Side-chain replacements in a minibinder designed against a Methanothrix acylphosphatase

The target was an acylphosphatase from an unclassified Methanothrix, possibly one domain of the protein, with the sequence: MRKIEIDIRGPKVVGVGSRPFLFLNAINLGIGRFFASNATDGVVVRVDGDDADIDRYVELVRSAFPDHAEVDGIEVADYEGKVMEASLFLQLLQLEMIEICTSALLRRREQEPSSP

The starting design was an 86-residue minibinder with the sequence: DEELEEILEEIIELFEEADEENIFEQLRIVLKILRKIKRVIDKILKIIQENPDDDKAWKKLEKHLKILRKVTKVQDKLLIKEIKSQ

The two are predicted to dock like this:
Amino acid sequence: MRKIEIDIRGPKVVGVGSRPFLFLNAINLGIGRFFASNATDGVVVRVDGDDADIDRYVELVRSAFPDHAEVDGIEVADYEGKVMEASLFLQLLQLEMIEICTSALLRRREQEPSSP
Amino acid sequence: DEELEEILEEIIELFEEADEENIFEQLRIVLKILRKIKRVIDKILKIIQENPDDDKAWKKLEKHLKILRKVTKVQDKLLIKEIKSQ
């Protein structure tokens, strides 16, 4: 088991779907503890998993980015501290999704005038 | 905690004051509540980012995620009512 922090920096890392992309890649590798947060010019990821899974995840993070991402650098360091359970992080992504979908639904209804 | 109480009061107002026949208005109230929950959760996540072993912040996060689940159940009921009204 290993804990790392990955610091992903660039002009187009925030707002291009990086956190959901990074999460799904971690889950697909069987990583059960994951946290990602936006910083001023990037995303900071924290993962806790089996050593082999962590090695594969770092390799994937360095080689695969969401569409339209522009990444300047990726730094990996050992991390000491609690890492969120992946199920909790999924709930945070669901909150974002629910807010976006509800807002879109209301915009569509306001564009449909009530006429017989 | 005061923020939590405010959110809970608004959820209660949603159930008491929203006109069940006006699902559109109820969905606006739900969106307002979701945005308030998101703002509070974002503050908690910043604390956790900077202090990952702060048990108080983790407990606050858990409480707000439970509230989020209750709000999404209200939203599901509203969407089901909308479908049935078609």

The site lay mainly along a helical stretch of the target, from Leu88 to Glu110, where leucines and an isoleucine were interspersed with polar and charged residues. It extended onto the strand residues Phe35, Ser37 and Arg46 and a loop running from Tyr79 to Met84. The binder met this surface with its second and third helices and the loop joining them. All structures were predicted, and every verdict on binding rests on a computed interface score, not a measurement. Each variant was made from, and compared with, the best design so far, called the parent sequence.

(1) The first variant carried p.Arg35Ala, in the binder's second helix. Arg35 had rested against the target's Glu99, formed a salt bridge with it and donated a hydrogen bond to Ser103. The replacement was predicted to be deleterious and was discarded. The variant could not be placed on the target with confidence, so its contacts were unknown. Alanine has neither the reach nor the charge of arginine, and the loss of those polar links was the likely cause.

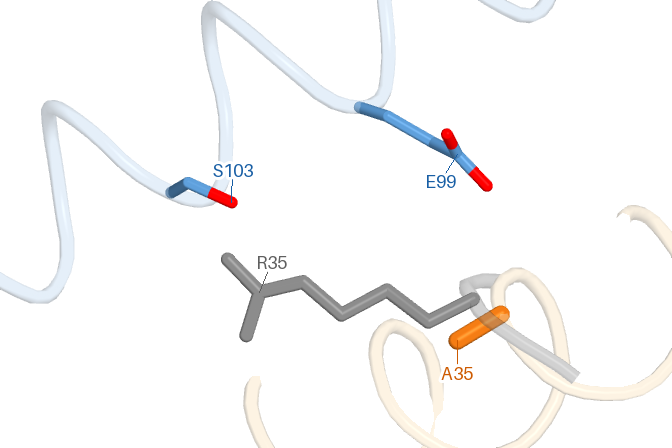
Close-up of p.Arg35Ala with target Glu99 and Ser103, showing the old side chain in gray, the new one in orange and the target's residues in blue. In every panel, a dashed line is a polar contact in that particular model; a bond that most other predictions lack is treated as absent in the text.

(2) The replacement p.Ile48Val shortened a side chain late in the second helix that had only grazed the target's Arg46. This variant was inferior by the score, and no reliable binding arrangement emerged. So marginal a contact did not explain the result. Isoleucine's additional carbon may have supported the binder's own packing near the loop.

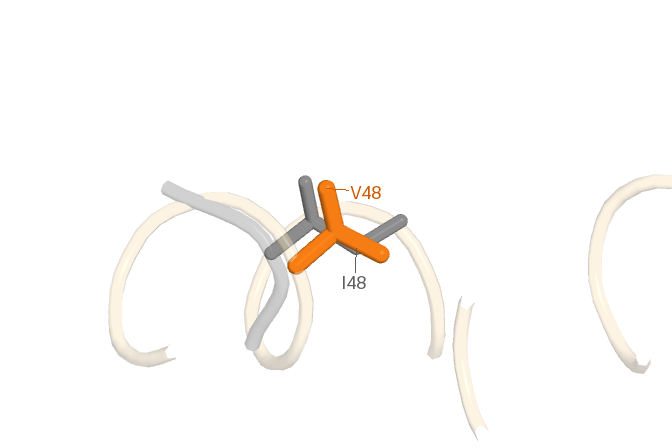
Close-up of p.Ile48Val, with no target residue near enough to be drawn.

(3) In the third helix, p.Arg69Gln replaced an arginine that had been hydrogen-bonded to the target's Gln91. The change was predicted to be neutral, and the parent sequence was retained. Gln69 made only glancing contact with Gln91, which suggested that the original bond contributed little, as is common where water can satisfy the same polar groups.

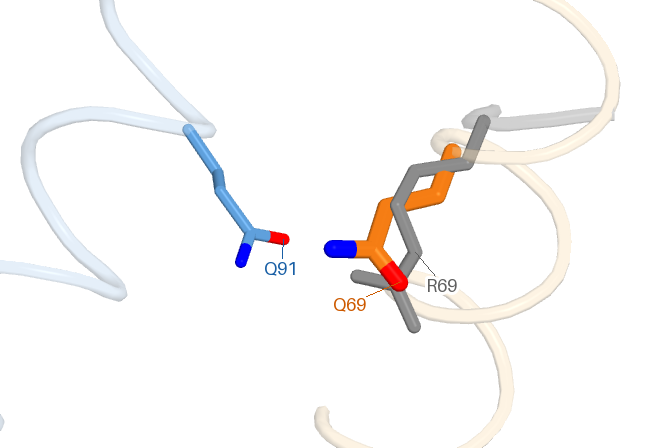
Close-up of p.Arg69Gln with target Gln91.

(4) Binder Arg28, in the second helix, had formed a salt bridge with the target's Glu110 before the replacement p.Arg28His. The score did not distinguish this variant from its parent, which remained in place. His28 gave up the salt bridge and lay against the target's Leu106. Either the new packing compensated, or this ion pair at the end of the site mattered little.

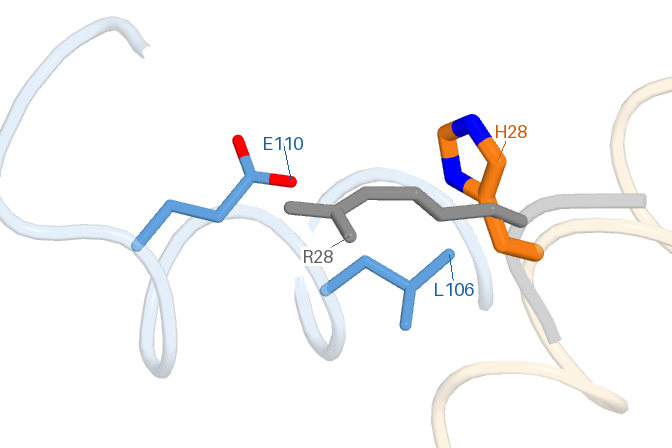
Close-up of p.Arg28His with target Leu106 and Glu110.

(5) The replacement p.Asp53Pro fell in the binder's connecting loop, where Asp53 had made a hydrogen bond to the backbone of the target's Lys82. It was predicted to be harmful and was not kept. The position of the binder became uncertain. Proline has no side-chain group able to make that bond, and placing it directly after Pro52 might also have constrained the loop.

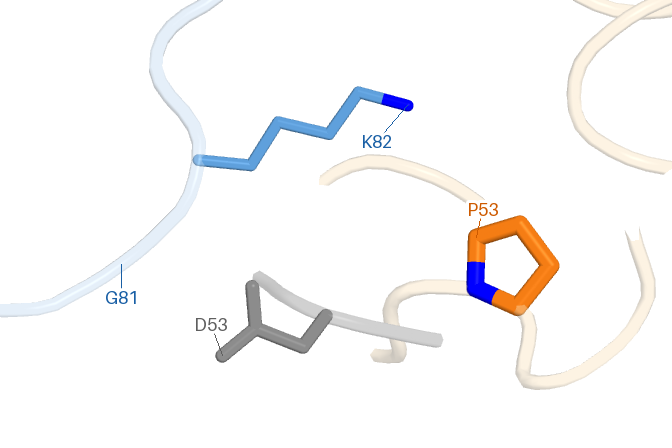
Close-up of p.Asp53Pro, with the variant laid onto the parent's pose and target Gly81 and Lys82 drawn.

(6) With p.Phe24Leu, the second helix lost an aromatic ring that had lain across the target's Leu106 and Arg109. The replacement was predicted to be harmless, although it offered no reason to change the parent sequence. Leu24 touched Arg109 but not Leu106, and binder Leu31 lost its contact with the target's Thr102. A smaller hydrophobic side chain appeared sufficient here.

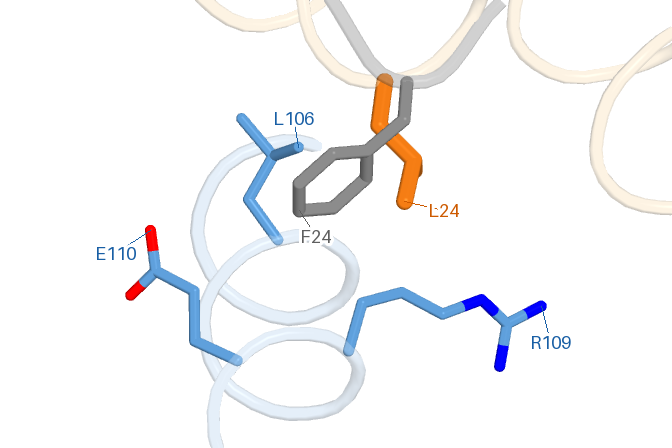
Close-up of p.Phe24Leu with target Leu106, Arg109 and Glu110.

(7) The same phenylalanine, with its contacts to target Leu106 and Arg109, was exchanged for a beta-branched residue in p.Phe24Ile. Again the predicted effect was neutral, and Phe24 stayed. Ile24 kept the contact with Leu106 and released Arg109, the reverse of leucine. Together, these variants implied that neither the ring nor either individual contact was essential.

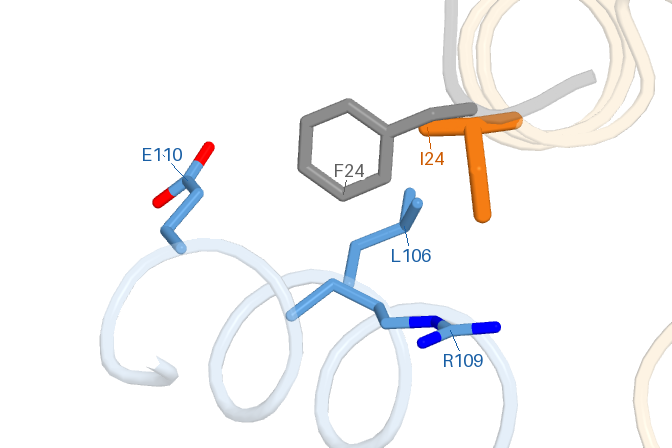
Close-up of p.Phe24Ile with target Leu106, Arg109 and Glu110.

(8) The replacement p.Ile41Met altered a residue midway along the second helix that had just brushed the target's Leu92 and Leu95. It proved inferior by the score and was set aside. No dependable model of the complex was obtained, and the faint original contacts offered little explanation. A compact, branched isoleucine may have fitted among the neighbouring helices better than a longer, more flexible methionine.

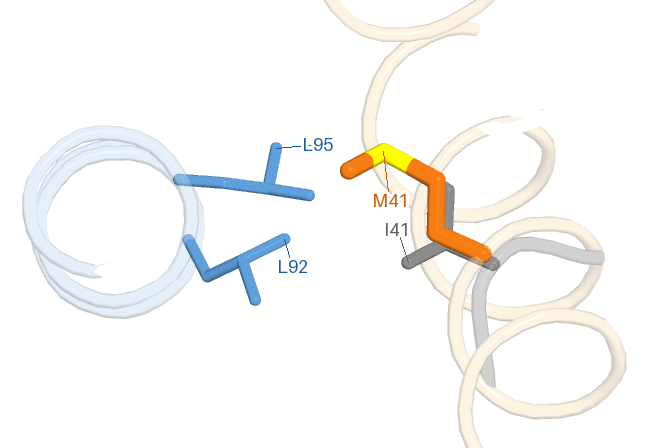
Close-up of p.Ile41Met with target Leu92 and Leu95.

(9) At the end of the second helix, p.Gln49Ser shortened a residue that faced the target's strands. Gln49 had contacted Phe35 and made a hydrogen bond to Ser37, along with a backbone hydrogen bond to Arg46. The variant was level with its parent by the score and was not adopted. Ser49 preserved the Phe35 contact and the backbone bond, so the lost link to Ser37 seemed dispensable.

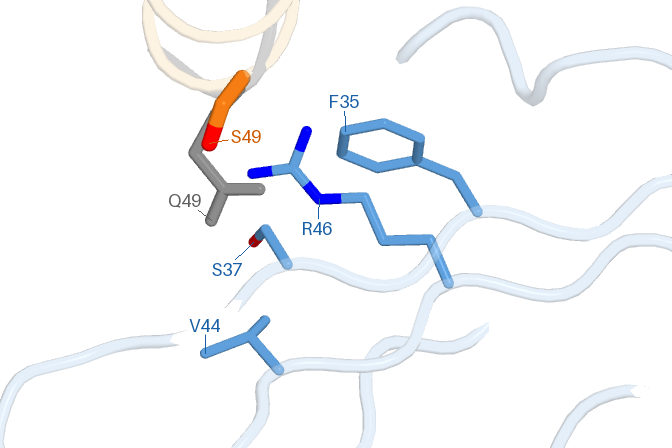
Close-up of p.Gln49Ser with target Phe35, Ser37, Val44 and Arg46.

(10) The variant p.Asp53Leu put a hydrophobic side chain in place of the loop aspartate that bonded to the backbone of target Lys82. It was predicted to be deleterious, and Asp53 was retained. As with proline, the complex could not be modelled confidently. Leucine lacks proline's backbone restriction but is equally unable to form the side-chain hydrogen bond, which pointed to the missing polar group as a shared cause.

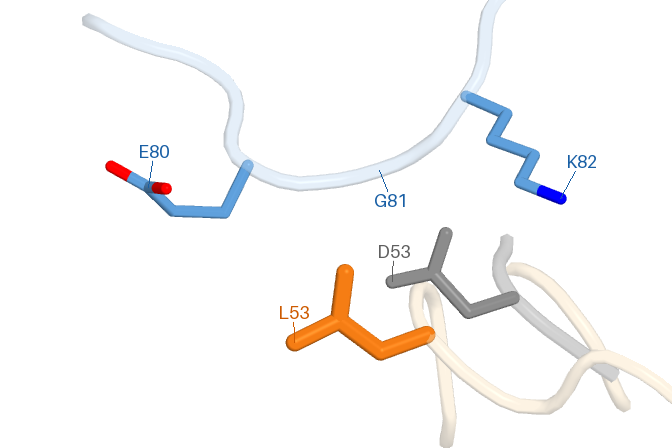
Close-up of p.Asp53Leu with target Glu80, Gly81 and Lys82.

(11) The replacement p.Glu62Arg reversed a charge in the third helix, at a position that had made no consistent contact with the target. It was predicted to be beneficial, and this variant became the parent sequence. Arg62 formed a salt bridge with the target's Glu85. The gain probably arose from replacing a like charge near that glutamate with a long, oppositely charged side chain.

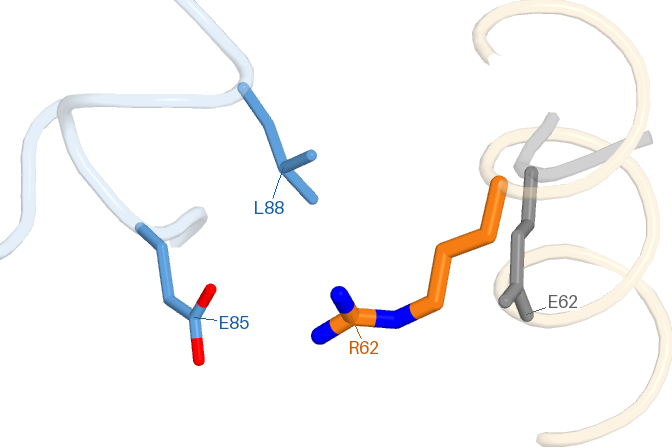
Close-up of p.Glu62Arg with target Glu85 and Leu88.

(12) On the parent now containing Arg62, p.Asp53Gln offered a polar amide in place of the carboxylate bonded to the backbone of target Lys82. The variant was markedly inferior by the score and was rejected. Its placement on the target was unresolved. Glutamine can form hydrogen bonds, so polarity alone appeared insufficient. All the replacements at this position were consistent with a need for aspartate's short reach, its negative charge, or both.

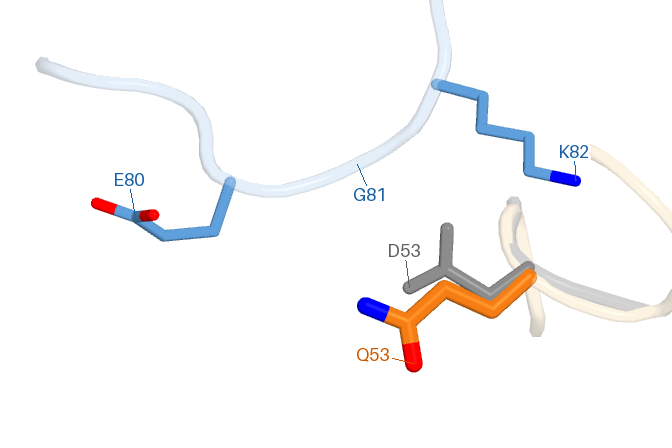
Close-up of p.Asp53Gln with target Glu80, Gly81 and Lys82.

(13) In the third helix, p.Leu68Phe enlarged a hydrophobic residue that had rested on the target's Leu95. The replacement was predicted to be strongly beneficial and was carried forward alongside Arg62. Phe68 kept the Leu95 contact and also reached Gln94 and Ile98, while binder Thr72 ceased to touch Ile98. The broad ring probably covered a largely nonpolar patch of the target helix that leucine had left partly unfilled.

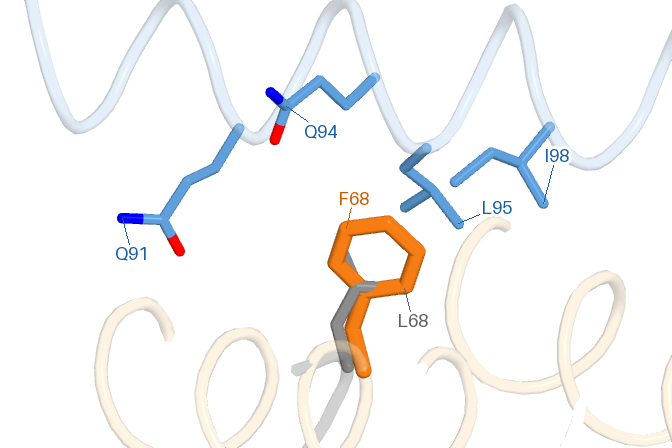
Close-up of p.Leu68Phe with target Gln91, Gln94, Leu95 and Ile98.

(14) Further along the third helix, p.Asp76Ile replaced an acidic residue that had no persistent partner on the target. The change was predicted to be very harmful, and the parent sequence stood. Ile76 likewise made no lasting contact, and the only gain was a distant one, between binder Pro52 and target Gly81. The contacts therefore did not account for the decline. An exposed hydrophobic group or an altered charge balance might have contributed.

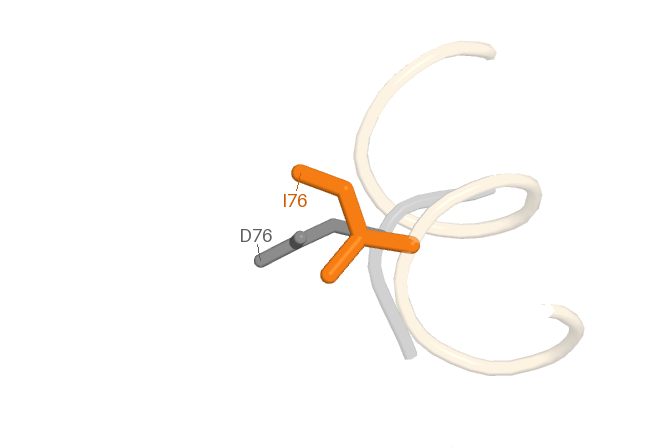
Close-up of p.Asp76Ile, with no target residue near enough to be drawn.

(15) The replacement p.Leu31Phe introduced a ring into the second helix, where Leu31 had nestled among the target's Glu99, Thr102, Ser103 and Leu106. By the score the variant was inferior, and it was dropped. Phe31 touched the same residues, but binder Arg35 lost both its salt bridge to Glu99 and its hydrogen bond to Ser103, and binder Phe68 lost Gln94. New contacts from binder Lys38 to target Glu99 and from binder Pro52 to target Gly81 evidently did not compensate. The ring probably crowded a space that leucine already filled, disturbing the same polar links that p.Arg35Ala had removed.

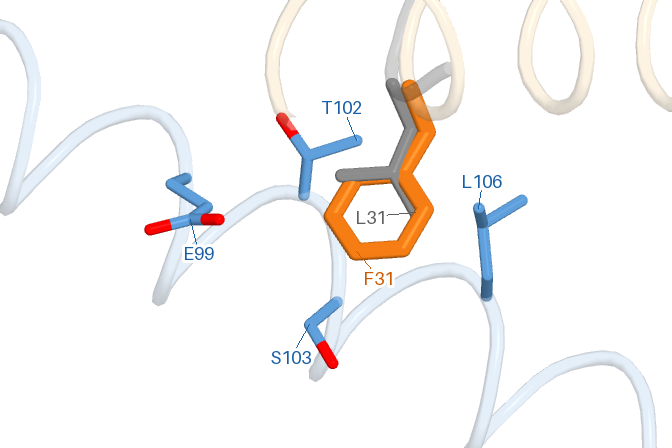
Close-up of p.Leu31Phe with target Glu99, Thr102, Ser103 and Leu106.

(16) The variant p.Gln49Glu placed a charge on a binder residue that, in the current parent, made a hydrogen bond to the target's Ser37 and a backbone hydrogen bond to Arg46. It was predicted to be neutral and was not taken up. Glu49 kept both bonds and touched Phe35. Binder Pro52 gained contact with target Gly81, while binder Trp58 and Leu65 both lost target Leu88. As with serine, the backbone bond survived, which may explain why this position tolerated different polar side chains.

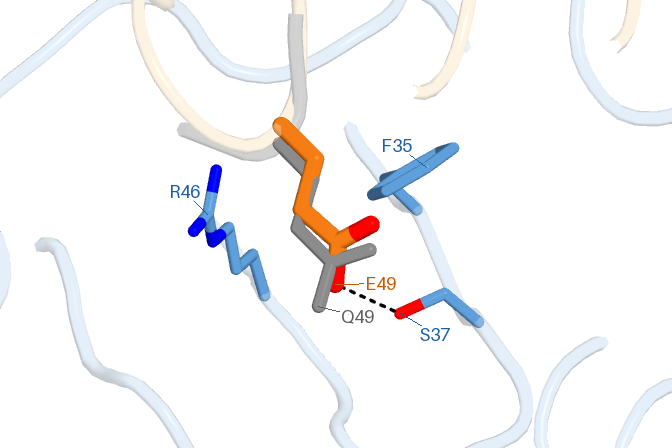
Close-up of p.Gln49Glu with target Phe35, Ser37 and Arg46.

The best design overall was p.Glu62Arg/p.Leu68Phe, which was far superior to the starting design by the score and had a confidently predicted interface. Its sequence was: DEELEEILEEIIELFEEADEENIFEQLRIVLKILRKIKRVIDKILKIIQENPDDDKAWKKLRKHLKIFRKVTKVQDKLLIKEIKSQ

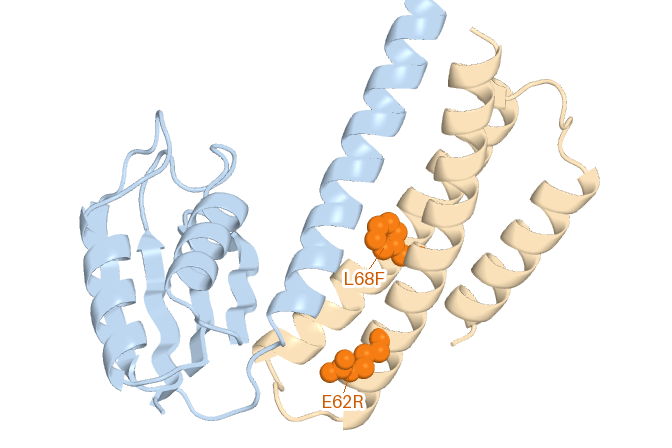
The whole final complex, with the target in pale blue, the binder in pale orange and the side chains that differ from the starting design as orange spheres.

Taken together, the predictions favored a binder that covered the target's helical stretch with hydrophobic side chains matched to the available space. Phenylalanine suited binder position 68, over target Gln94, Leu95 and Ile98, whereas leucine was preferable to phenylalanine at position 31. Binder Lys38, Leu45, Trp58 and Leu65 continued the packing across target Leu95, Leu92, Leu88 and Met84, although they were never varied. The polar residues that appeared to carry the interface were binder Arg35, paired with target Glu99 and Ser103, and binder Asp53, bonded to the backbone of target Lys82. Arginine was also favored over glutamate at binder position 62, although its salt bridge to target Glu85 was not among the final model's steady contacts.

Binder positions 24, 28, 49 and 69 accepted the alternatives tried without predicted gain or loss. The predictions argued against truncating Arg35, crowding it from position 31, or exchanging Asp53, even for a polar residue such as glutamine. They also favored keeping binder Ile41, Ile48 and Asp76, where little or no contact with the target did not mean that a residue was free to change.